# Fitting a nanobody to a mixed hydrophobic and charged surface

This site on a Bacteroidales phosphoadenosine phosphosulphate reductase domain-containing protein mixes hydrophobic side chains with acidic and basic ones, across helices, strands and loops. The chemical problem is to cover such a surface while compensating the polar groups that lose their water.

Target sequence: MTVLSNKIYESIRLIRKMEKVALQYSPFGYHVAFSGGKDSQTILELCKMAGVKFRAFFYKTSVDPPELLKFIRTNYPEVIWLKPERTMFQLILDKKILPLRNCRFCCEILKERRGLNELTIIGVRKEESYRRAKRQEFTMECKYGADKLLLSIILEWTTREVFEFLRKRGIEICSLYSVFKRIGCIGCPMNNKAQRRELMMYPLHRKAYINTIIKLRKVGRYLDFSDAEDVLNWWCSGKSKKVYLAEKKQLRLWDNNSELAA

Starting nanobody (VHH): QWQLVESGGGLVQAGGSLRLSCTASGRTLSGRNIGWYRQTAGNEREWVAFIFAKDATIYADSVKGRFTISRDNAKNTVYLQMNSLKPEDTAVYYCARIRRITPSGGGADYWGQGTPVTVSS

This is the structural model for those sequences.
């Protein structure tokens, strides 16, 4: 018996054991958080194998890659799509700020507030996101009391084991994995090394972010930047506003001195 | 800052019974996810029984049918009734607040000091 076989068995046993708790929270059983990524595909398959009562939900953000949406619609018609009350862009306008690595209100409102009063199965793994998962669990408990219990059924699984499981089950992964290491919101500041590239690949979303920044500037936000493109460039840089503007001011001084010297 | 306090441990003959209590000063246990864990010498703590906010319960296979977890909101107390005790149930028993459930047991915090249980043969 392989290590993965034992992990599959233990995950299924836990899902079956906890079903009565899930049914006490909701007559529909578990709430399965499904993103269309490899980890969420894994937890969904484990729930199917366990034969328990559940509903799987995709939290639409308005900034999901079109390829991901098509993949989910084609391969997972059973997954229920949850529309946000606010698009990402409306949320940015409501908050009057862009989301940052240290202020991720978009994840909180669009994703983490889902599944309240249900027992939620999540695909969090120690290898990839243990620190984020710990913070997310703590944040949700603190903000919502004990209204949301999270069941992490693949916490100890490695990335290799996740892909091996999917391969052995004959489960295709989204084609975006050939281009990106992880799949998520277009322009997410948590992925700033790929953020600029993502926005270049999705010009309609980039334009929507620019238009939103223009609206923010009309109400007095980000006026210390030259224009909306400058704001976007700062946002993708991962630098603090102070550092970015200081560096840009130094560059302008250098350019002016170069012109005068010439 | 609140703390959980265990009591009710002791020495008991195999086949006997004990009732452990878990209380919290200054805070309610009502509506909280509470678990009993145990630790034997040289081993990590292992989960024993959980009671959830809506009073559903789950048990480790080793204690299912012999142990019962319950809650008395009027006394702000969570109990672990341990029947048909075996020498292998000898451990220090802890209660804790459960934040997450995983195949390995779960994430817990606000551990109490523990109450020792010895089951003699």
């Amino acid at each position: 018996m392989t290590v993965l076989s034992n992990k599959i068995y233990e995950s299924i046993r836990l899902i079956r054991k906890m079903e009565k708790v899930a049914l006490q929270y909701s007559p529909f059983g578990y709430h399965v958080a499904f993103s269309g990524g490899k980890d969420s595909q894994t937890i969904l398959e484990l729930c199917k194998m366990a034969g328990v009562k559940f509903r799987a939900f995709f939290y639409k953000t308005s900034v999901d890659p079109p390829e991901l949406l098509k993949f989910i619609r084609t391969n997972y018609p059973e997954v229920i799509w949850l529309k946000p009350e606010r698009t990402m862009f409306q949320l940015i306008l409501d908050k009057k700020i862009l989301p940052l690595r240290n202020c991720r209100f978009c994840c909180e409102i669009l994703k983490e507030r889902r599944g309240l009063n249900e027992l939620t199965i999540i695909g969090v793994r120690k290898e990839e996101s243990y620190r984020r998962a710990k913070r997310q669990e703590f944040t949700m408990e603190c903000k919502y009391g004990a209204d949301k219990l999270l069941l992490s059924i693949i916490l100890e699984w490695t990335t290799r084991e996740v892909f091996e499981f999917l391969r052995k089950r004959g489960i295709e992964i989204c084609s975006l994995y050939s281009v990106f290491k992880r799949i998520g919101c277009i322009g997410c500041p948590m992925n700033n090394k790929a953020q600029r590239r993502e926005l270049m690949m999705y010009p309609l979303h980039r334009k929507a972010y620019i238009n939103t920044i223009i609206k923010l500037r009309k109400v007095g936000r980000y006026l210390d930047f030259s224009d909306a493109e400058d704001v976007l460039n700062w946002w993708c840089s991962g630098k603090s506003k102070k550092v970015y503007l200081a560096e840009k001011k130094q560059l302008r001084l250098w350019d002016n001195n170069s012109e005068l010297a010439a | 800052q609140w703390q959980l306090v265990e009591s009710g441990g002791g020495l008991v003959q195999a086949g006997g019974s004990l009732r452990l209590s878990c209380t919290a000063s200054g805070r309610t246990l009502s509506g909280r996810n509470i678990g009993w864990y145990r630790q034997t010498a040289g081993n990590e703590r292992e989960w024993v029984a959980f009671i959830f906010a809506k009073d559903a319960t789950i048990y480790a296979d080793s204690v299912k049918g012999r142990f019962t977890i319950s809650r008395d909101n009027a006394k702000n107390t969570v109990y672990l009734q341990m029947n048909s005790l075996k020498p292998e149930d000898t451990a220090v028993y802890y209660c804790a607040r459960i934040r997450r459930i995983t195949p390995s047991g779960g994430g817990a915090d606000y551990w109490g000091q523990g109450t020792p249980v010895t089951v003699s043969s």

Every structure and outcome here comes from computation, with nothing measured in an experiment. Residues are numbered sequentially along each chain, without an antibody numbering scheme. Each round alters the reference, meaning the best design so far.

## Round 1

What does G107I do in the binder's CDR3?

Prediction: The modelled interaction gets stronger, and G107I joins the reference. Glycine has no steady target contact, whereas isoleucine grazes target L155. Elsewhere, binder N33, R99 and R100 gain packing against target L149, M140 and L150, respectively, while polar links to target K17 and E137 disappear. The direct contact is so light that the benefit may come from restricting the loop's shape.

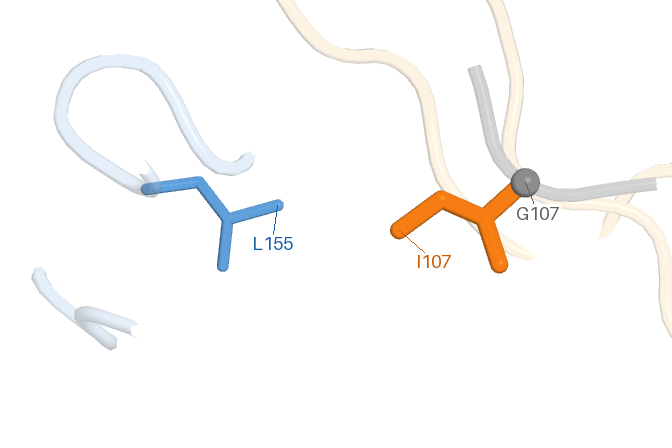
G107I beside target L155, with the old side chain gray, the new one orange and target residues blue. Throughout, dashed lines are the polar contacts of just the one model drawn; the text goes by what most predictions agree on, which may be fewer bonds.

## Round 2

How does K54D/R99G, spanning CDR2 and CDR3, compare with the reference?

Prediction: It is predicted to bind far more weakly and is dropped. In the reference, binder K54 lies against target Q24 and Y25, its backbone hydrogen-bonding to Q24. Binder R99 touches target M140 and forms a salt bridge with E141. The variant cannot be placed reliably, so contacts cannot tell us which change is responsible.

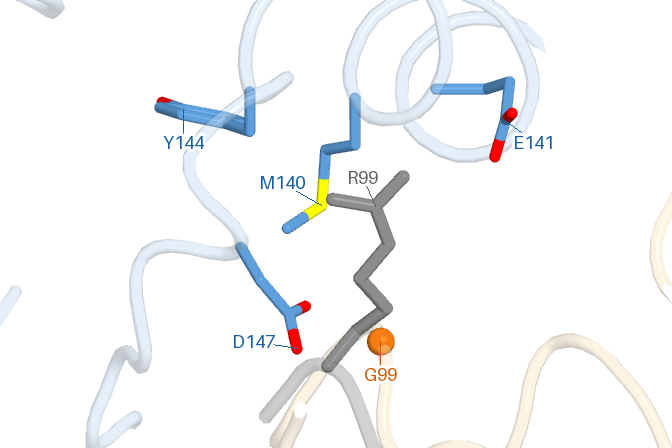
R99G overlaid on the earlier design's pose, with target M140, E141, Y144 and D147.

## Round 3

What follows from N33E/F52M, in CDR1 and CDR2?

Prediction: The modelled interaction gets weaker, so the reference stands. Binder position 33 trades a hydrogen bond to the backbone of target D147 for one to Y25. Binder F52 covers target M18, V21 and L149, but methionine retains only V21. A broad ring plausibly fills this hydrophobic patch better, although the two changes are not separated.

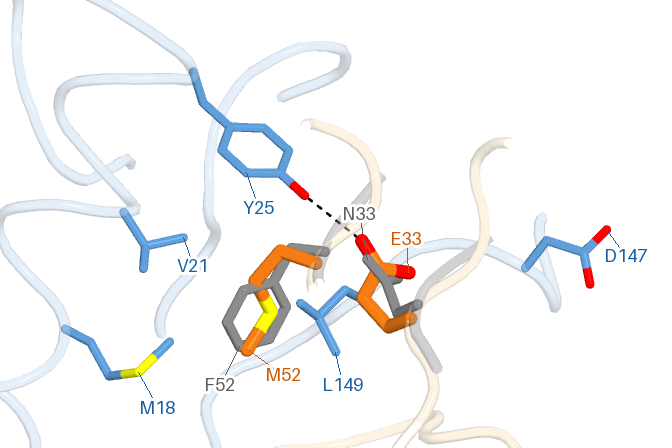
N33E/F52M among target M18, V21, Y25, D147 and L149.

## Round 4

What happens when T102D places an acid in CDR3?

Prediction: Weaker binding is predicted, and T102 stays. Aspartate keeps threonine's contact with target L155 and adds S152. However, binder I101 loses target L14, and binder P103 loses target E10 and I153. A charge beside leucine may shift this stretch of loop at its neighbours' expense.

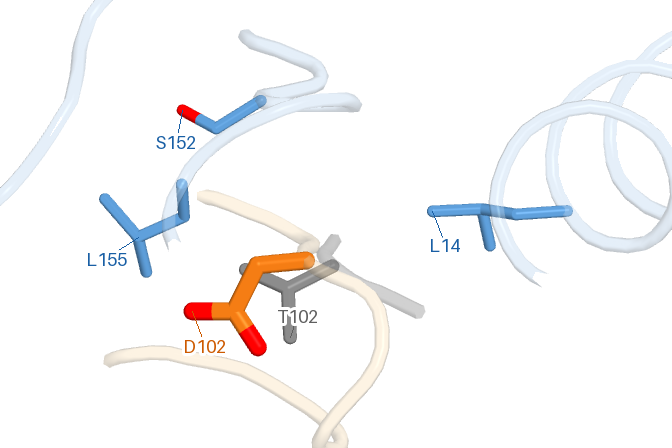
T102D with target L14, S152 and L155.

## Round 5

How does the CDR3 pair I98R/R100K fare?

Prediction: The modelled interaction becomes much weaker, and neither change is kept. Beforehand, binder I98 brushes target L149, while binder R100 rests against target L150 and S152 and hydrogen-bonds to the serine. No dependable arrangement emerges for the variant, leaving the cause unresolved.

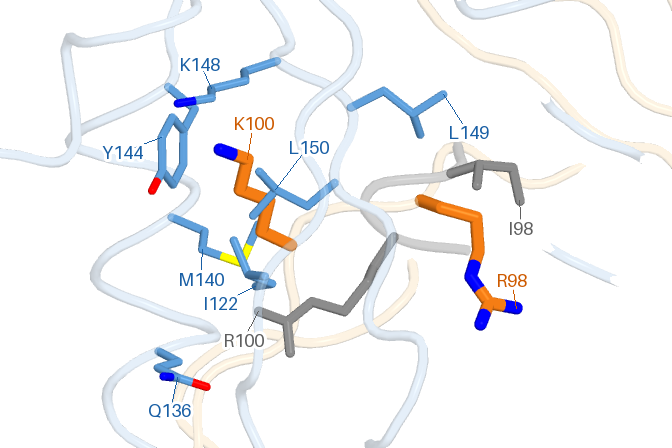
I98R/R100K superimposed on the earlier design's pose, near target M140, K148, L149 and L150.

## Round 6

What if the CDR3 pair is R100K/Y110N?

Prediction: This design is predicted to bind more weakly and is set aside. Binder K100 touches target S152 but lacks arginine's hydrogen bond to it and the packing against L150. Binder N33 and R99 also lose packing. Position 110 has no steady target contact in either form, though an indirect effect remains possible.

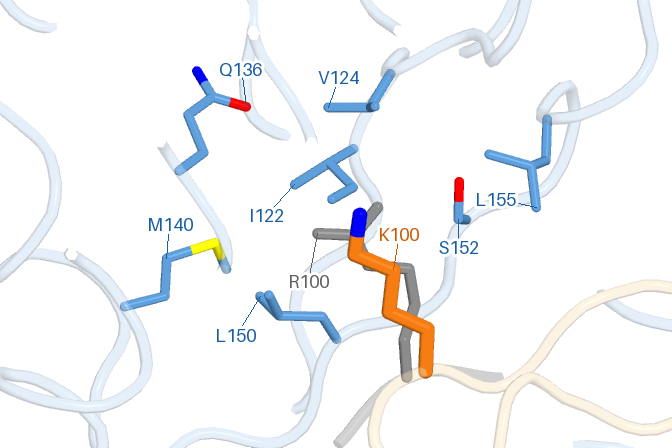
R100K with target residues including M140, L150 and S152.

## Round 7

What is the effect of K54H alone in CDR2?

Prediction: The modelled interaction weakens sharply, so K54 remains. Histidine still meets target Y25, but the packing and backbone hydrogen bond to Q24 vanish. Binder T57 also loses its backbone hydrogen bond to target K20, and binder R99 leaves target M140. The rigid ring may displace CDR2, spreading the cost beyond one residue.

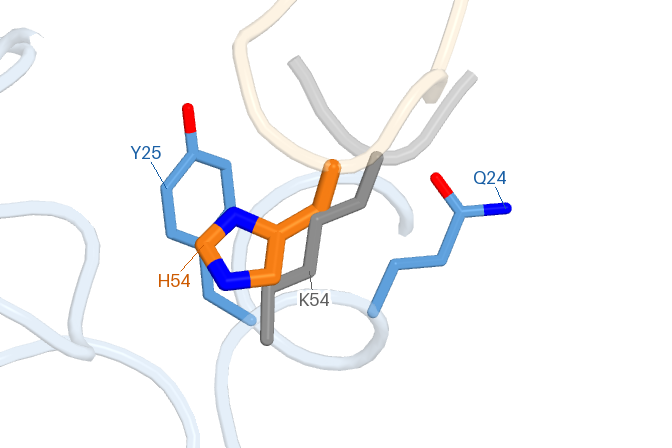
K54H beside target Q24 and Y25.

## Round 8

What does R100K do on its own?

Prediction: The variant is expected to bind more weakly, and the reference holds. Lysine this time keeps target L150 but loses S152, including the hydrogen bond. Binder I101 also loses target L149, among other shifts. Lysine's concentrated charge may be harder to accommodate against this strand than arginine's diffuse one.

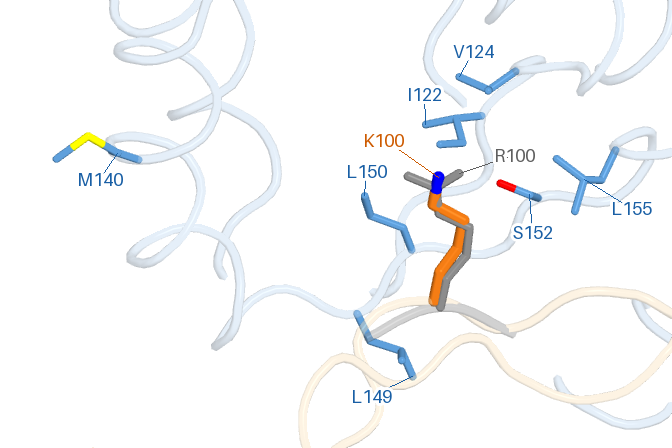
R100K with target residues including L149, L150 and S152.

## Round 9

What comes of adding rings to CDR3 through R99H/T102W?

Prediction: Far weaker binding is predicted, and both changes are discarded. Binder W102 keeps target L155, adds S152 and hydrogen-bonds to E156. Binder H99 gives up the salt bridge to target E141 for glancing contacts, and binder I101 loses target L151. The rings may unseat the loop, but their separate effects are unknown.

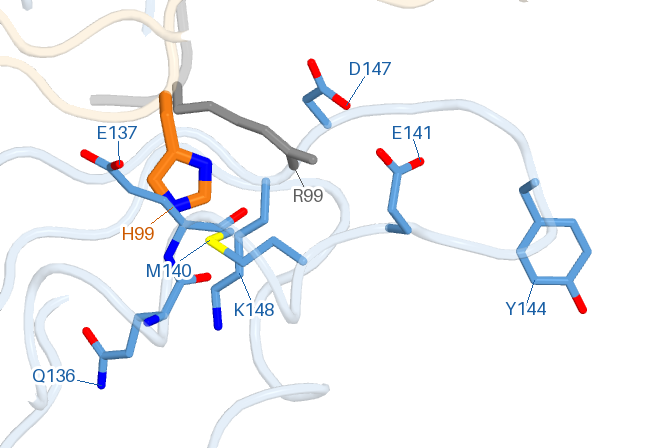
R99H among target residues including E137, M140, E141 and K148.

## Round 10

How does N33R/F52I, in CDR1 and CDR2, affect the design?

Prediction: The modelled interaction gets far weaker, leaving the reference in place. Binder N33 normally hydrogen-bonds to the backbone of target D147, and binder F52 spans target M18, V21 and L149. A long cation and a smaller hydrophobe may fit poorly here, but the variant yields no trustworthy complex to confirm this.

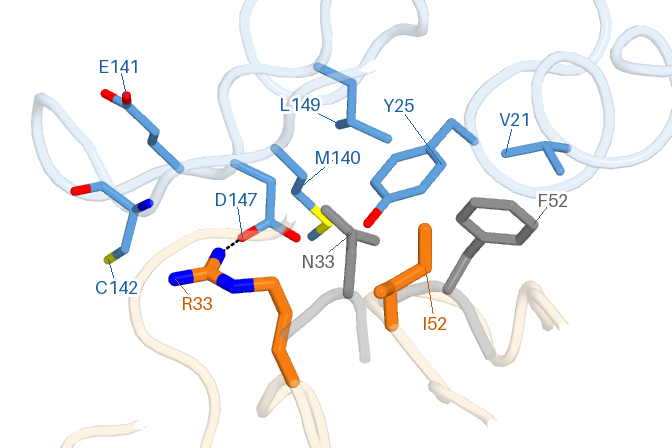
N33R/F52I mapped onto the earlier design's pose, near target V21, Y25, D147 and L149.

## Round 11

What happens when R99G/R100M removes two positive charges from CDR3?

Prediction: The design is predicted to bind more tightly and becomes the reference. Binder M100 preserves the packing against target L150 and S152 without arginine's hydrogen bond. Binder G99 loses target M140 and the E141 salt bridge, merely skimming E137. Meanwhile, binder I107 settles against target L155, and binder K54 lets go of target Q24.

An uncharged chain at position 100 may be cheaper to bury, although neither change is isolated. Evidently the lost polar contacts are dispensable in this setting.

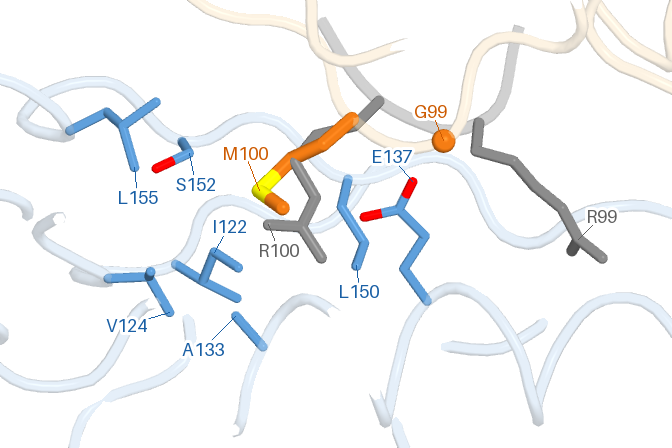
R99G/R100M with target residues including E137, L150, S152 and L155.

## Round 12

How does K54V/G99L, in CDR2 and CDR3, compare?

Prediction: The modelled interaction strengthens, and both changes carry forward. Binder V54 keeps lysine's contact with target Y25. Binder L99 lies against target K134 and E137, where glycine offered almost nothing. Charged residues have carbon stems that leucine can cover, which may explain the gain, though valine could also contribute.

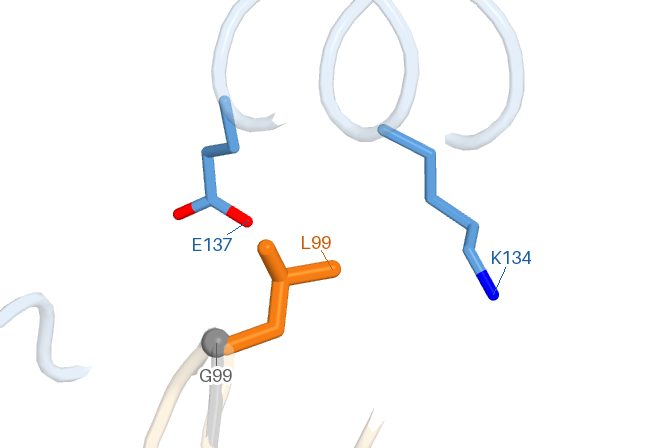
G99L beside target K134 and E137.

## Round 13

What results from V54E/R97W, in the same two loops?

Prediction: Much weaker binding is expected, so the reference is retained. Binder V54 contacts target Y25, and binder R97 forms salt bridges with target E141 and D147, which tryptophan cannot reproduce. Losing them is a plausible cost, but the variant's placement is uncertain and glutamate may share the blame.

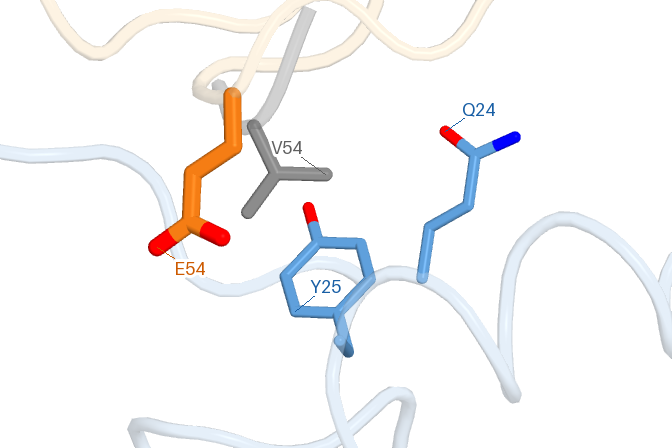
V54E overlaid on the earlier design's pose, with target Q24 and Y25.

## Round 14

What does shortening a CDR2 side chain through I58V do?

Prediction: The modelled interaction is essentially unchanged, and I58 stays. Isoleucine sits against target M18, while valine only brushes M18 and V21. The extra carbon appears to contribute little.

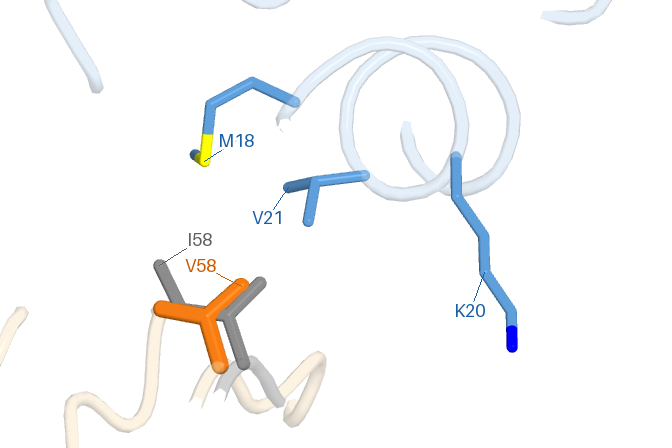
I58V near target M18, K20 and V21.

## Round 15

What does I101V do in CDR3?

Prediction: Predicted binding stays about level, and the reference keeps I101. Valine loses target L14, and binder L99 loses target K134. However, valine retains the packing against target L151 and the backbone hydrogen bonds with L150 and S152, suggesting that these matter more than side-chain reach.

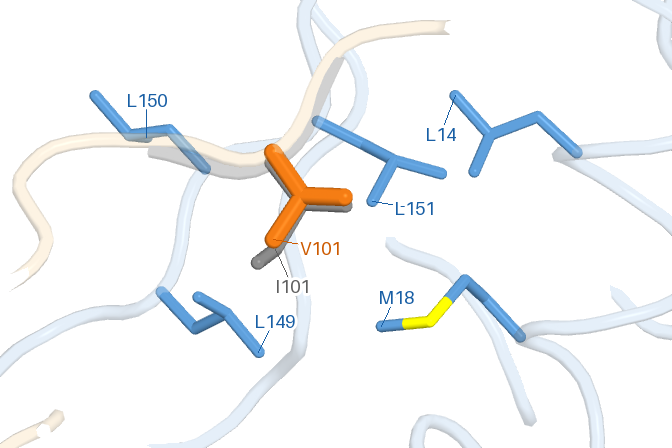
I101V with target L14, M18, L149, L150 and L151.

## The resulting design

The best design comes from round 12 and carries K54V/R99L/R100M/G107I. It is predicted to bind far more tightly than the start, with moderate confidence in the modelled interface.

Final sequence: QWQLVESGGGLVQAGGSLRLSCTASGRTLSGRNIGWYRQTAGNEREWVAFIFAVDATIYADSVKGRFTISRDNAKNTVYLQMNSLKPEDTAVYYCARILMITPSGGIADYWGQGTPVTVSS

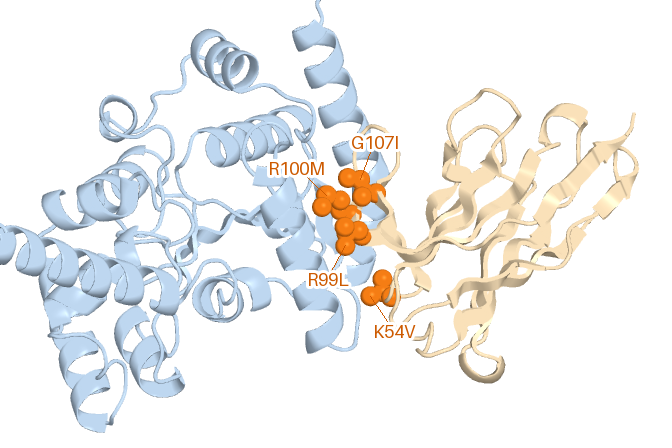
The final complex, with the target pale blue, the binder pale orange and side chains that differ from the start as orange spheres.

## What this target wants

The predictions favor a largely uncharged CDR3 segment that pairs its backbone with target L150 and S152 through position 101, where isoleucine or valine serves. Around it, they favor hydrophobic L99, M100 and I107, with T102 and P103 supplying further packing. Only I107 has its benefit shown in isolation.

In CDR2, the preferred design keeps aromatic F52 over target M18, V21 and L149, with valine at 54 and either isoleucine or valine at 58. Its positive charges have partners: binder R27, R32 and R97 engage the acidic patch of target E141 and D147, and binder N33 also meets D147.

The predictions disfavor histidine at binder position 54, lysine at 100 and aspartate at 102. Acids at 54, R99H/T102W and replacements of N33, F52, R97 or I98 also warrant caution, although that evidence comes only from paired changes.